Q: What are the starting sequences?

A: The target is the ribonuclease VapC from the PVC group, possibly one domain of it: MKLLDTSVLIHLQREWTRDEDGPVHAYLRDHGSEEFSISVITSLEFLEGYAQVAEGERFLEPFPQIEVTRGVARSASRIRRSLRQRGEMIGDFDILIAATALVAGVPLVTDNTQHFERVEGLVMERYR

The binder is a nanobody, numbered sequentially along its chain: EVQLVESGGGLVQAGGSLRLSCVASGIDEHILFPAWYRQPPGNERDWVATIFYWLRVYADSVKGRFTVSRDNAKNTLYLQMNSLEPEDTATYYCWDWKEKIWGQGTLVTVSS

Here is the predicted structure of the unmutated complex.
Amino acid sequence: MKLLDTSVLIHLQREWTRDEDGPVHAYLRDHGSEEFSISVITSLEFLEGYAQVAEGERFLEPFPQIEVTRGVARSASRIRRSLRQRGEMIGDFDILIAATALVAGVPLVTDNTQHFERVEGLVMERYR
Amino acid sequence: EVQLVESGGGLVQAGGSLRLSCVASGIDEHILFPAWYRQPPGNERDWVATIFYWLRVYADSVKGRFTVSRDNAKNTLYLQMNSLEPEDTATYYCWDWKEKIWGQGTLVTVSS
Repeated sequence: MKLLDTSVLIHLQREWTRDEDGPVHAYLRDHGSEEFSISVITSLEFLEGYAQVAEGERFLEPFPQIEVTRGVARSASRIRRSLRQRGEMIGDFDILIAATALVAGVPLVTDNTQHFERVEGLVMERYR
Repeated sequence: EVQLVESGGGLVQAGGSLRLSCVASGIDEHILFPAWYRQPPGNERDWVATIFYWLRVYADSVKGRFTVSRDNAKNTLYLQMNSLEPEDTATYYCWDWKEKIWGQGTLVTVSS
């Protein structure tokens, strides 16, 4: 199982609506035996862009959503403290997504490696 | 104009099987991002399964019992339903994400 970052999901949605064989489509095809999940935080960010939430929710149905549990919150708190101490802060939603990947023990698929590389122990994969 | 037509519904006893079909017409290409939904009597429409390119994804309530597949030559989406339970009683709809359209539905009734 791998966790998709919000930007990856937005890129995928664009490829779907344009019927394009783009880099996200190619990555998912090349990893055909993998399961892909998202954080509920990604759902928050993705659905924000929809005037009719039901349409966005239908797009998300194929992706299992991982909750922000107490364990994820504890991991996020530790990450945030570490990043602040190093002067390397990233956005709070990114911290929660990273914490979700760490607690679940899964790689994060992202093209935003500059931000996520600051999170210790996070395994990342790029789709392009 | 694109249309989706579901078929294969009917009355079946618990533990039985049915195979639903969804045929697309008025389209030069295959159905893009097809999905099955179901609406139990008096309830909202629930997601059942999606074919996302090569990936097949199922709601937890049907995993291991239902199988979704497609035949691009016939422009047809299938839902194989095994080990049916009374809770599976619903009108089943197919959905196409590209055209954002629903089929008219096919009724499945599972008796105990």

All structures and binding outcomes here are computational predictions, and none comes from an assay.

Q: How does the starting design sit?

A: The binder's F33 and F52 lie against target W16. Its Y53 and W54 meet the helix bearing H25, L28 and R29, while W47, T50 and V57 cover target P62. Binder Y37, W95, W97 and W102 surround target R58, and binder K100 forms a salt bridge with E55. Each trial alters the template, meaning the best design so far.

Q: In which direction does F52->L push binding?

A: Nowhere much, by prediction, so the template stands. This CDR2 residue still touches target W16 and adds F63, suggesting that another hydrophobic side chain can serve here.

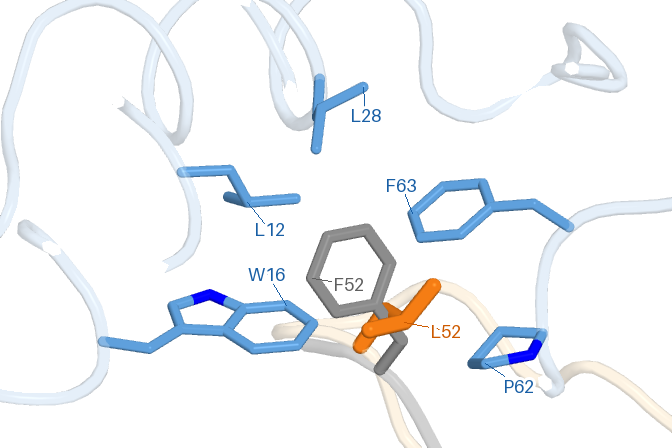
F52->L near target W16 and F63, with the old side chain gray, the new one orange and target residues blue. The close-ups each come from a single predicted structure, whose polar contacts are dashed; the description keeps to bonds found in a majority of the models.

Q: Is F33->H with V57->F an upgrade?

A: Yes, a predicted upgrade, and both enter the template. In CDR1, histidine keeps phenylalanine's contact with target W16 and adds hydrogen bonds to the W16 backbone and D19. In CDR2, F57 covers target P62 as valine did. The new bonds may help, but this trial cannot separate the substitutions.

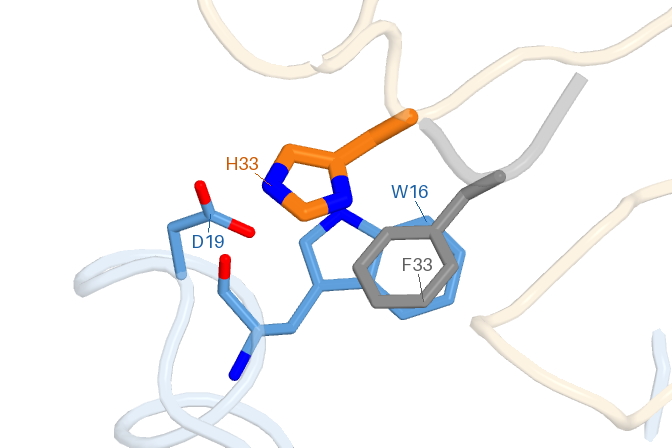
F33->H beside target W16 and D19.

Q: What is the expected effect of Y53->L?

A: It is expected to enhance binding and is carried forward. This CDR2 position gives up tyrosine's hydrogen bonds to target D19 and E20 but still touches E20, D21 and H25. Binder L55 gains target H25 and R29, and binder F57 gains F63, so the smaller residue may let the loop settle better.

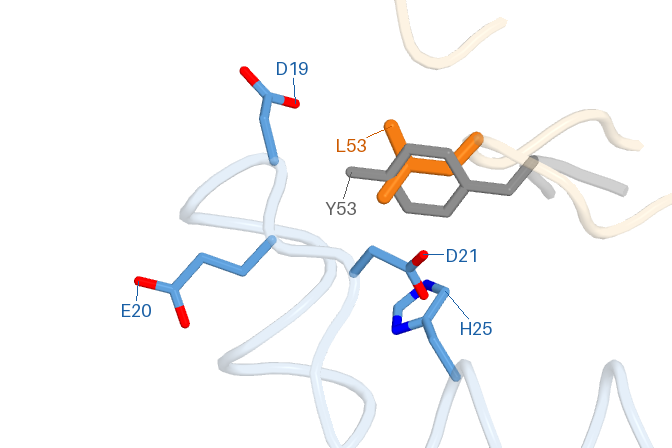
Y53->L among target D19, E20, D21 and H25.

Q: Is the W97->N variant a stronger binder?

A: No, it is predicted to be far weaker. The CDR3 tryptophan rests against target W16, and with asparagine no reliable placement emerges. Losing that broad ring is a plausible cause.

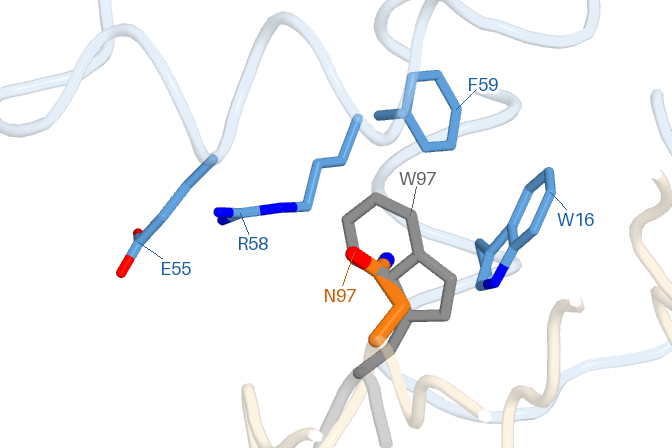
W97->N near target W16, E55, R58 and F59.

Q: With E29->H and W97->N, would you call the result stronger or weaker?

A: Much weaker in the prediction, again without a dependable binding position. Binder E29, in CDR1, has no consistent target contact, and W97->N alone suffices for such a drop.

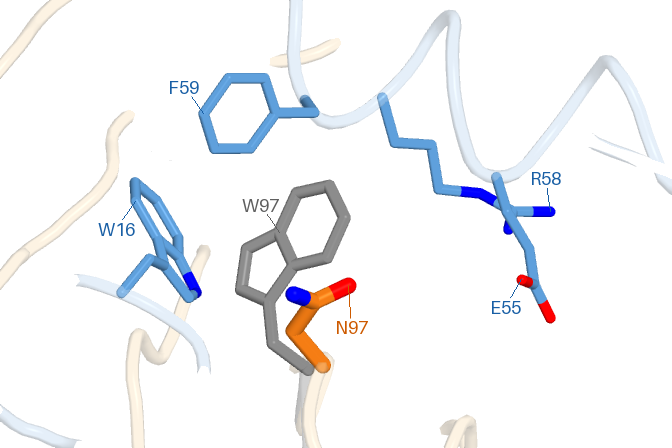
W97->N near target W16 and R58, with the variant laid onto the earlier design's pose.

Q: Which way does H33->F push binding?

A: Downward, as modelled. Phenylalanine cannot make histidine's hydrogen bonds to target W16 and D19, and it holds no lasting contact. Binder F57 also loses target F63. This reversal supports a contribution from H33 itself.

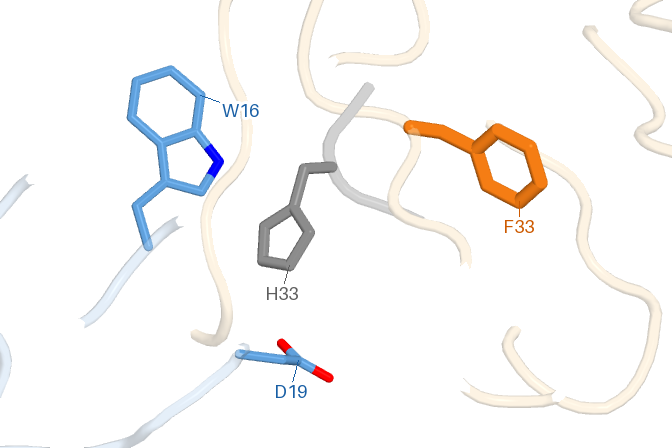
H33->F beside target W16 and D19.

Q: Is H30->K with W97->N an upgrade?

A: No, a large predicted downgrade. In CDR1, H30 has no regular contact and lysine only grazes target D19. N97 does touch target W16 here, while binder F57 loses F63. The asparagine is the likely cause, given its effect alone.

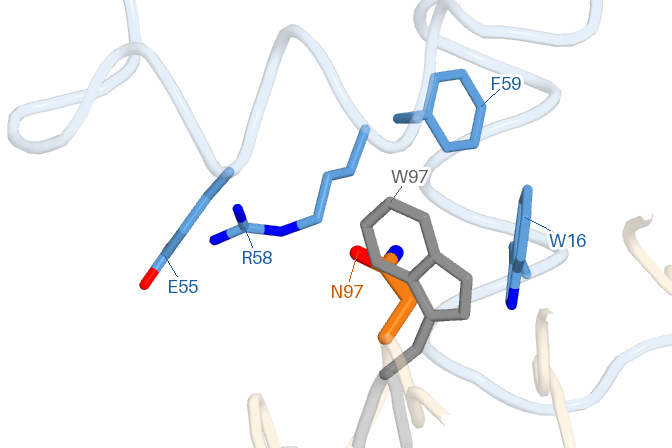
W97->N with target W16, E55, R58 and F59.

Q: What should F52->Y with L53->W do?

A: The pair is expected to diminish binding. Y52 retains target W16, trades E15 for L12 and hydrogen-bonds to H25, while W53 adds D19 to leucine's contacts. However, binder H33 loses its bond to D19, and L55 loses target H25 and R29. The added bulk may displace useful neighbours.

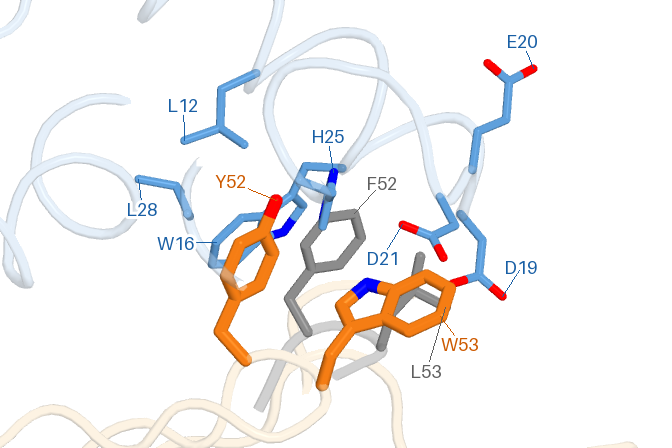
F52->Y and L53->W near target L12, W16, D19 and H25.

Q: Is the variant with W54->V and W97->Q stronger?

A: No, it is predicted to bind about as well, and the template stays. In CDR2, V54 keeps target R29 but loses tryptophan's hydrogen bond to D21. Q97 only brushes target W16 and residues around R58. Tryptophan at 97 is thus replaceable in this pairing, though the contacts don't explain why glutamine fares better than asparagine.

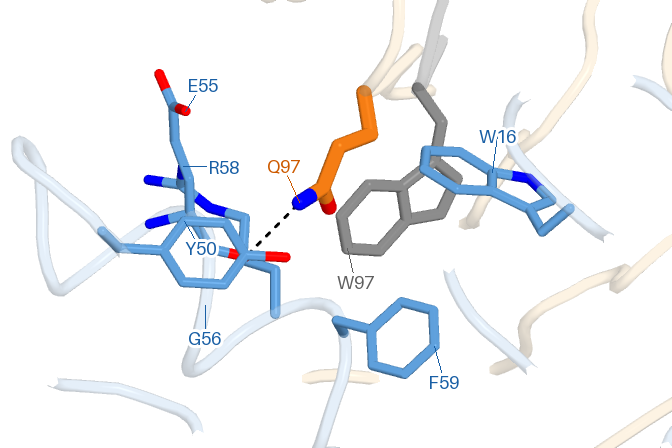
W97->Q near target W16, Y50, E55, R58 and F59.

Q: Would L53->V with L55->G be stronger or weaker?

A: Weaker, by prediction. V53 loses target E20 and D21 and scarcely reaches H25. Also in CDR2, glycine gives up leucine's hold on H25, L28 and R29. Binder W54 gains target L12 and L28, but H33 loses its bond to the W16 backbone. Trimming both leucines probably leaves the helix poorly covered.

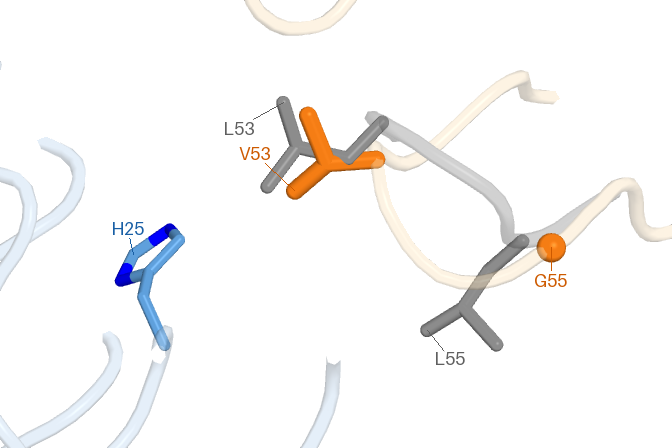
L53->V and L55->G near target H25, with the old binder laid onto the new pose.

Q: Where do T50->I and W95->M push binding?

A: Sharply downward in the model, with no trustworthy placement. In the template, CDR2's T50 touches target W16, and CDR3's W95 lies against R58. Methionine removes an aromatic face suited to arginine, and isoleucine removes a hydroxyl, but either could be responsible.

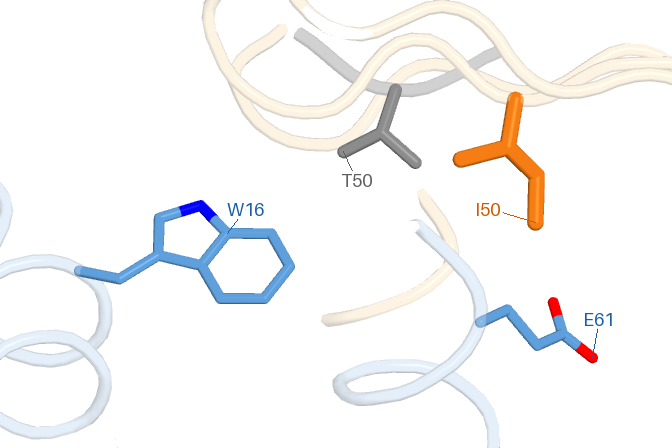
T50->I near target W16 and E61.

Q: Is T50->D with F57->V an upgrade?

A: No, a large predicted downgrade that leaves the binding position uncertain. Aspartate brings a charge to a position beside target W16, and valine shrinks the residue covering P62 and F63. The starting design docks with V57, which casts suspicion on the aspartate without isolating it.

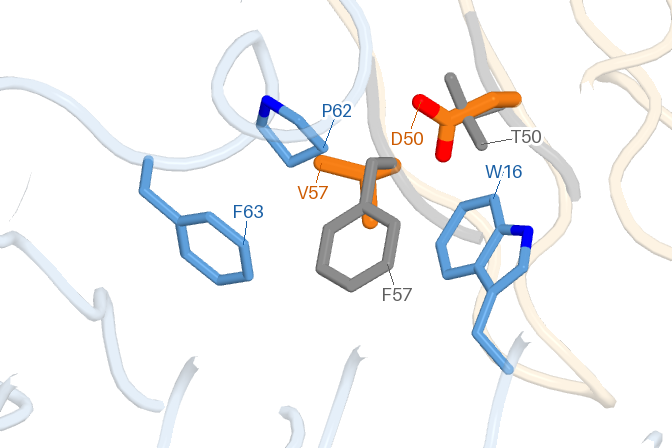
F57->V and T50->D near target W16, P62 and F63, with the variant laid onto the earlier design's pose.

Q: What effect is expected from H33->W?

A: Diminished binding is expected. Tryptophan touches target W16 and F59 but loses the hydrogen bonds to W16 and D19, and binder F57 loses F63. As with phenylalanine, a larger ring seems a poor exchange for those bonds.

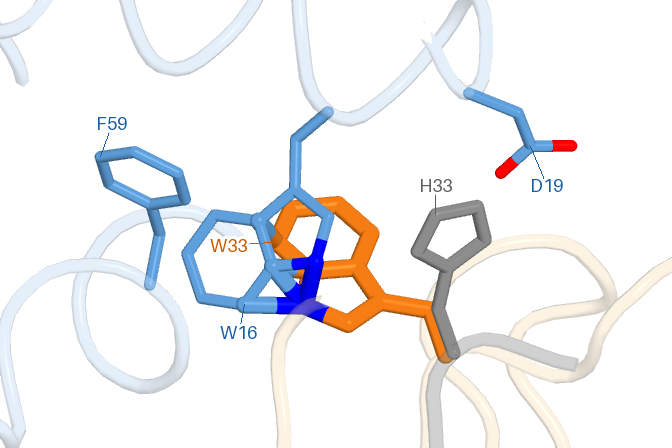
H33->W beside target W16, D19 and F59.

Q: Do L55->V and W97->H make a stronger binder?

A: No, predicted binding is about the same, so neither is adopted here. V55 keeps target L28 and R29 but loses H25. H97 retains W16 and adds R58, so a smaller ring appears workable in this combination.

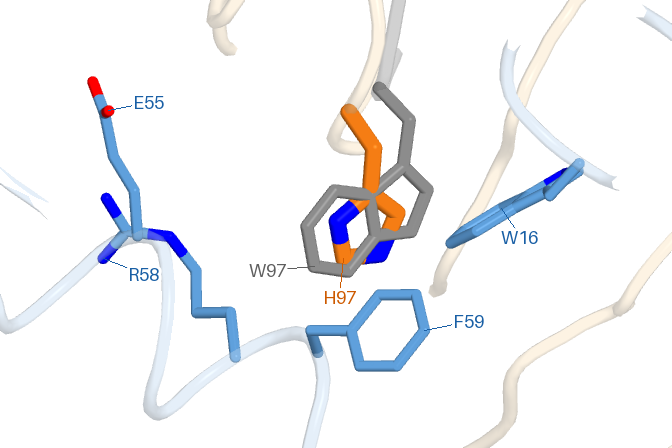
W97->H near target W16, E55, R58 and F59.

Q: Would you call F57->N with W97->F stronger or weaker?

A: Far weaker, as computed, with no convincing placement. Asparagine is a poor chemical match for target P62 and F63, and phenylalanine offers W16 less surface than tryptophan. Their separate effects are unknown.

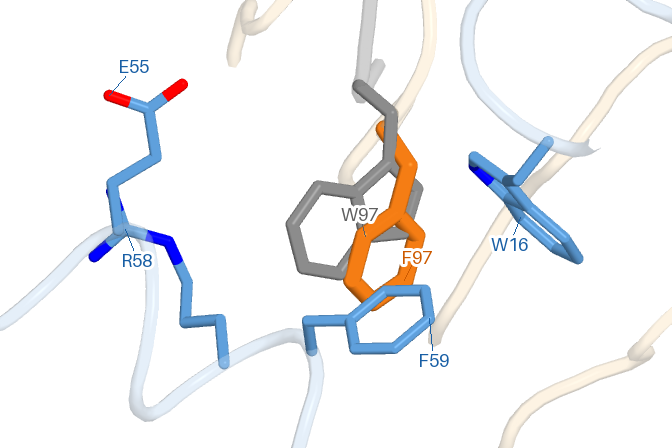
W97->F near target W16, R58 and F59.

Q: In which direction do L53->I and L55->K push binding?

A: Downward, the prediction says, and the binder shifts. I53 keeps only target H25. K55 leaves H25, L28 and R29 to skim G32, E34 and E35, while binder H33 loses its hydrogen bonds. Lysine may be ill suited to a site beside a leucine and an arginine, though isoleucine could contribute.

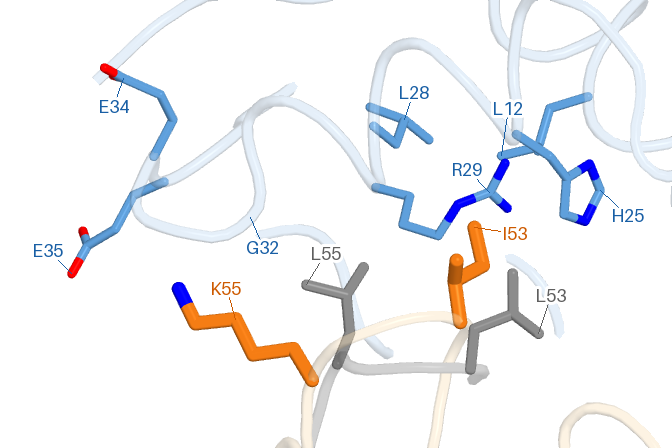
L55->K and L53->I near target H25, L28, R29 and E35, with the old binder laid onto the new pose.

Q: Is F57->N with W97->L an upgrade?

A: No, a large predicted downgrade without a credible docked position. The rings facing target P62, F63 and W16 are gone. N57 is common to this and the F97 variant, making it a suspect, but it is not tested alone.

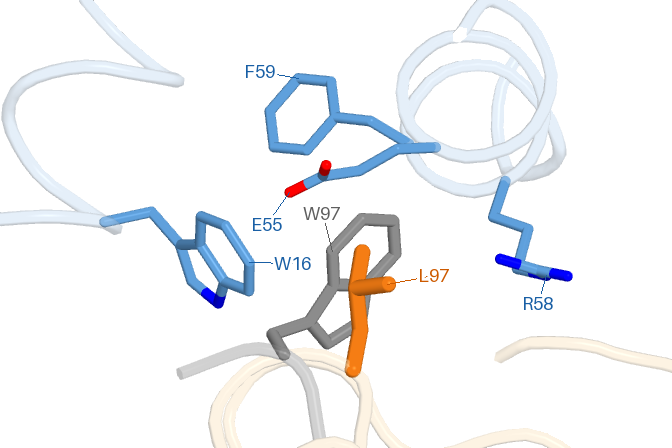
W97->L near target W16, R58 and F59.

Q: What is expected of H30->K with W95->Y?

A: No appreciable effect on binding is expected, and the template holds. Position 30 makes no consistent contact either way. Y95 meets target R58 as tryptophan does, suggesting that either aromatic face can serve.

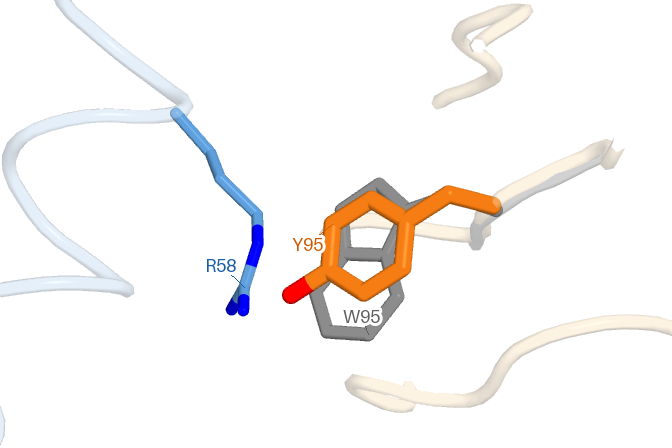
W95->Y beside target R58.

Q: Is the variant with W54->T and L55->V stronger?

A: Yes, it is predicted to be stronger, and both are kept. Position 54 gives up target D21 and R29 to nestle against H25, making hydrogen bonds that include a backbone one. V55 retains H25, L28 and R29. Threonine's small polar side chain plausibly suits the histidine, but neither substitution is isolated.

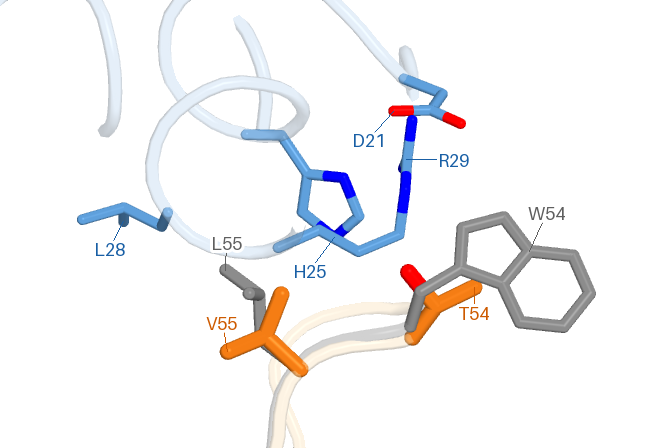
L55->V and W54->T near target D21, H25, L28 and R29.

Q: Which design is best overall?

A: The one carrying F33->H, Y53->L, W54->T, L55->V and V57->F: EVQLVESGGGLVQAGGSLRLSCVASGIDEHILHPAWYRQPPGNERDWVATIFLTVRFYADSVKGRFTVSRDNAKNTLYLQMNSLEPEDTATYYCWDWKEKIWGQGTLVTVSS

It is predicted to bind far better than the start, with moderate confidence in the interface. Binder D60 lies near target E35, a possible repulsion.

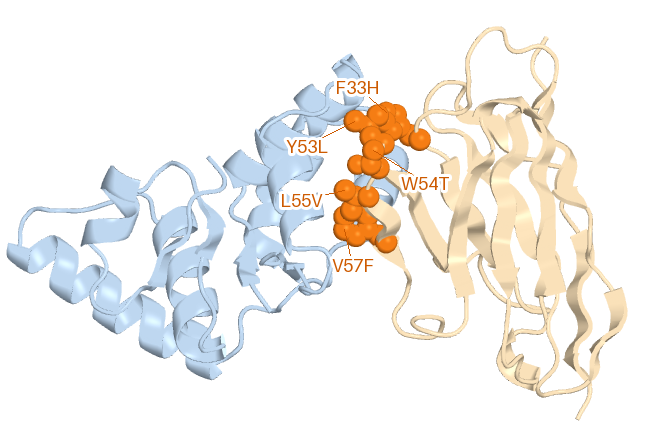
The final complex, target pale blue and binder pale orange, with side chains that differ from the start as orange spheres.

Q: What does this target want from a binder?

A: The predictions favor histidine at binder 33, bonding to target W16 and D19, and phenylalanine or leucine at 52 against W16. Along the H25 helix, they favor leucine at 53, threonine at 54 and a modest hydrophobic residue at 55. They also favor phenylalanine at 57 over P62 and F63, and an aromatic at 95 against R58. Tryptophan stays at 97, although histidine and glutamine are tolerated in pairs, and binder K100 keeps its salt bridge with E55.

The clearest things to avoid are asparagine at 97 and phenylalanine or tryptophan at 33. Paired substitutions also caution against enlarging 52 and 53 together, glycine or lysine at 55, asparagine at 57 and replacing T50.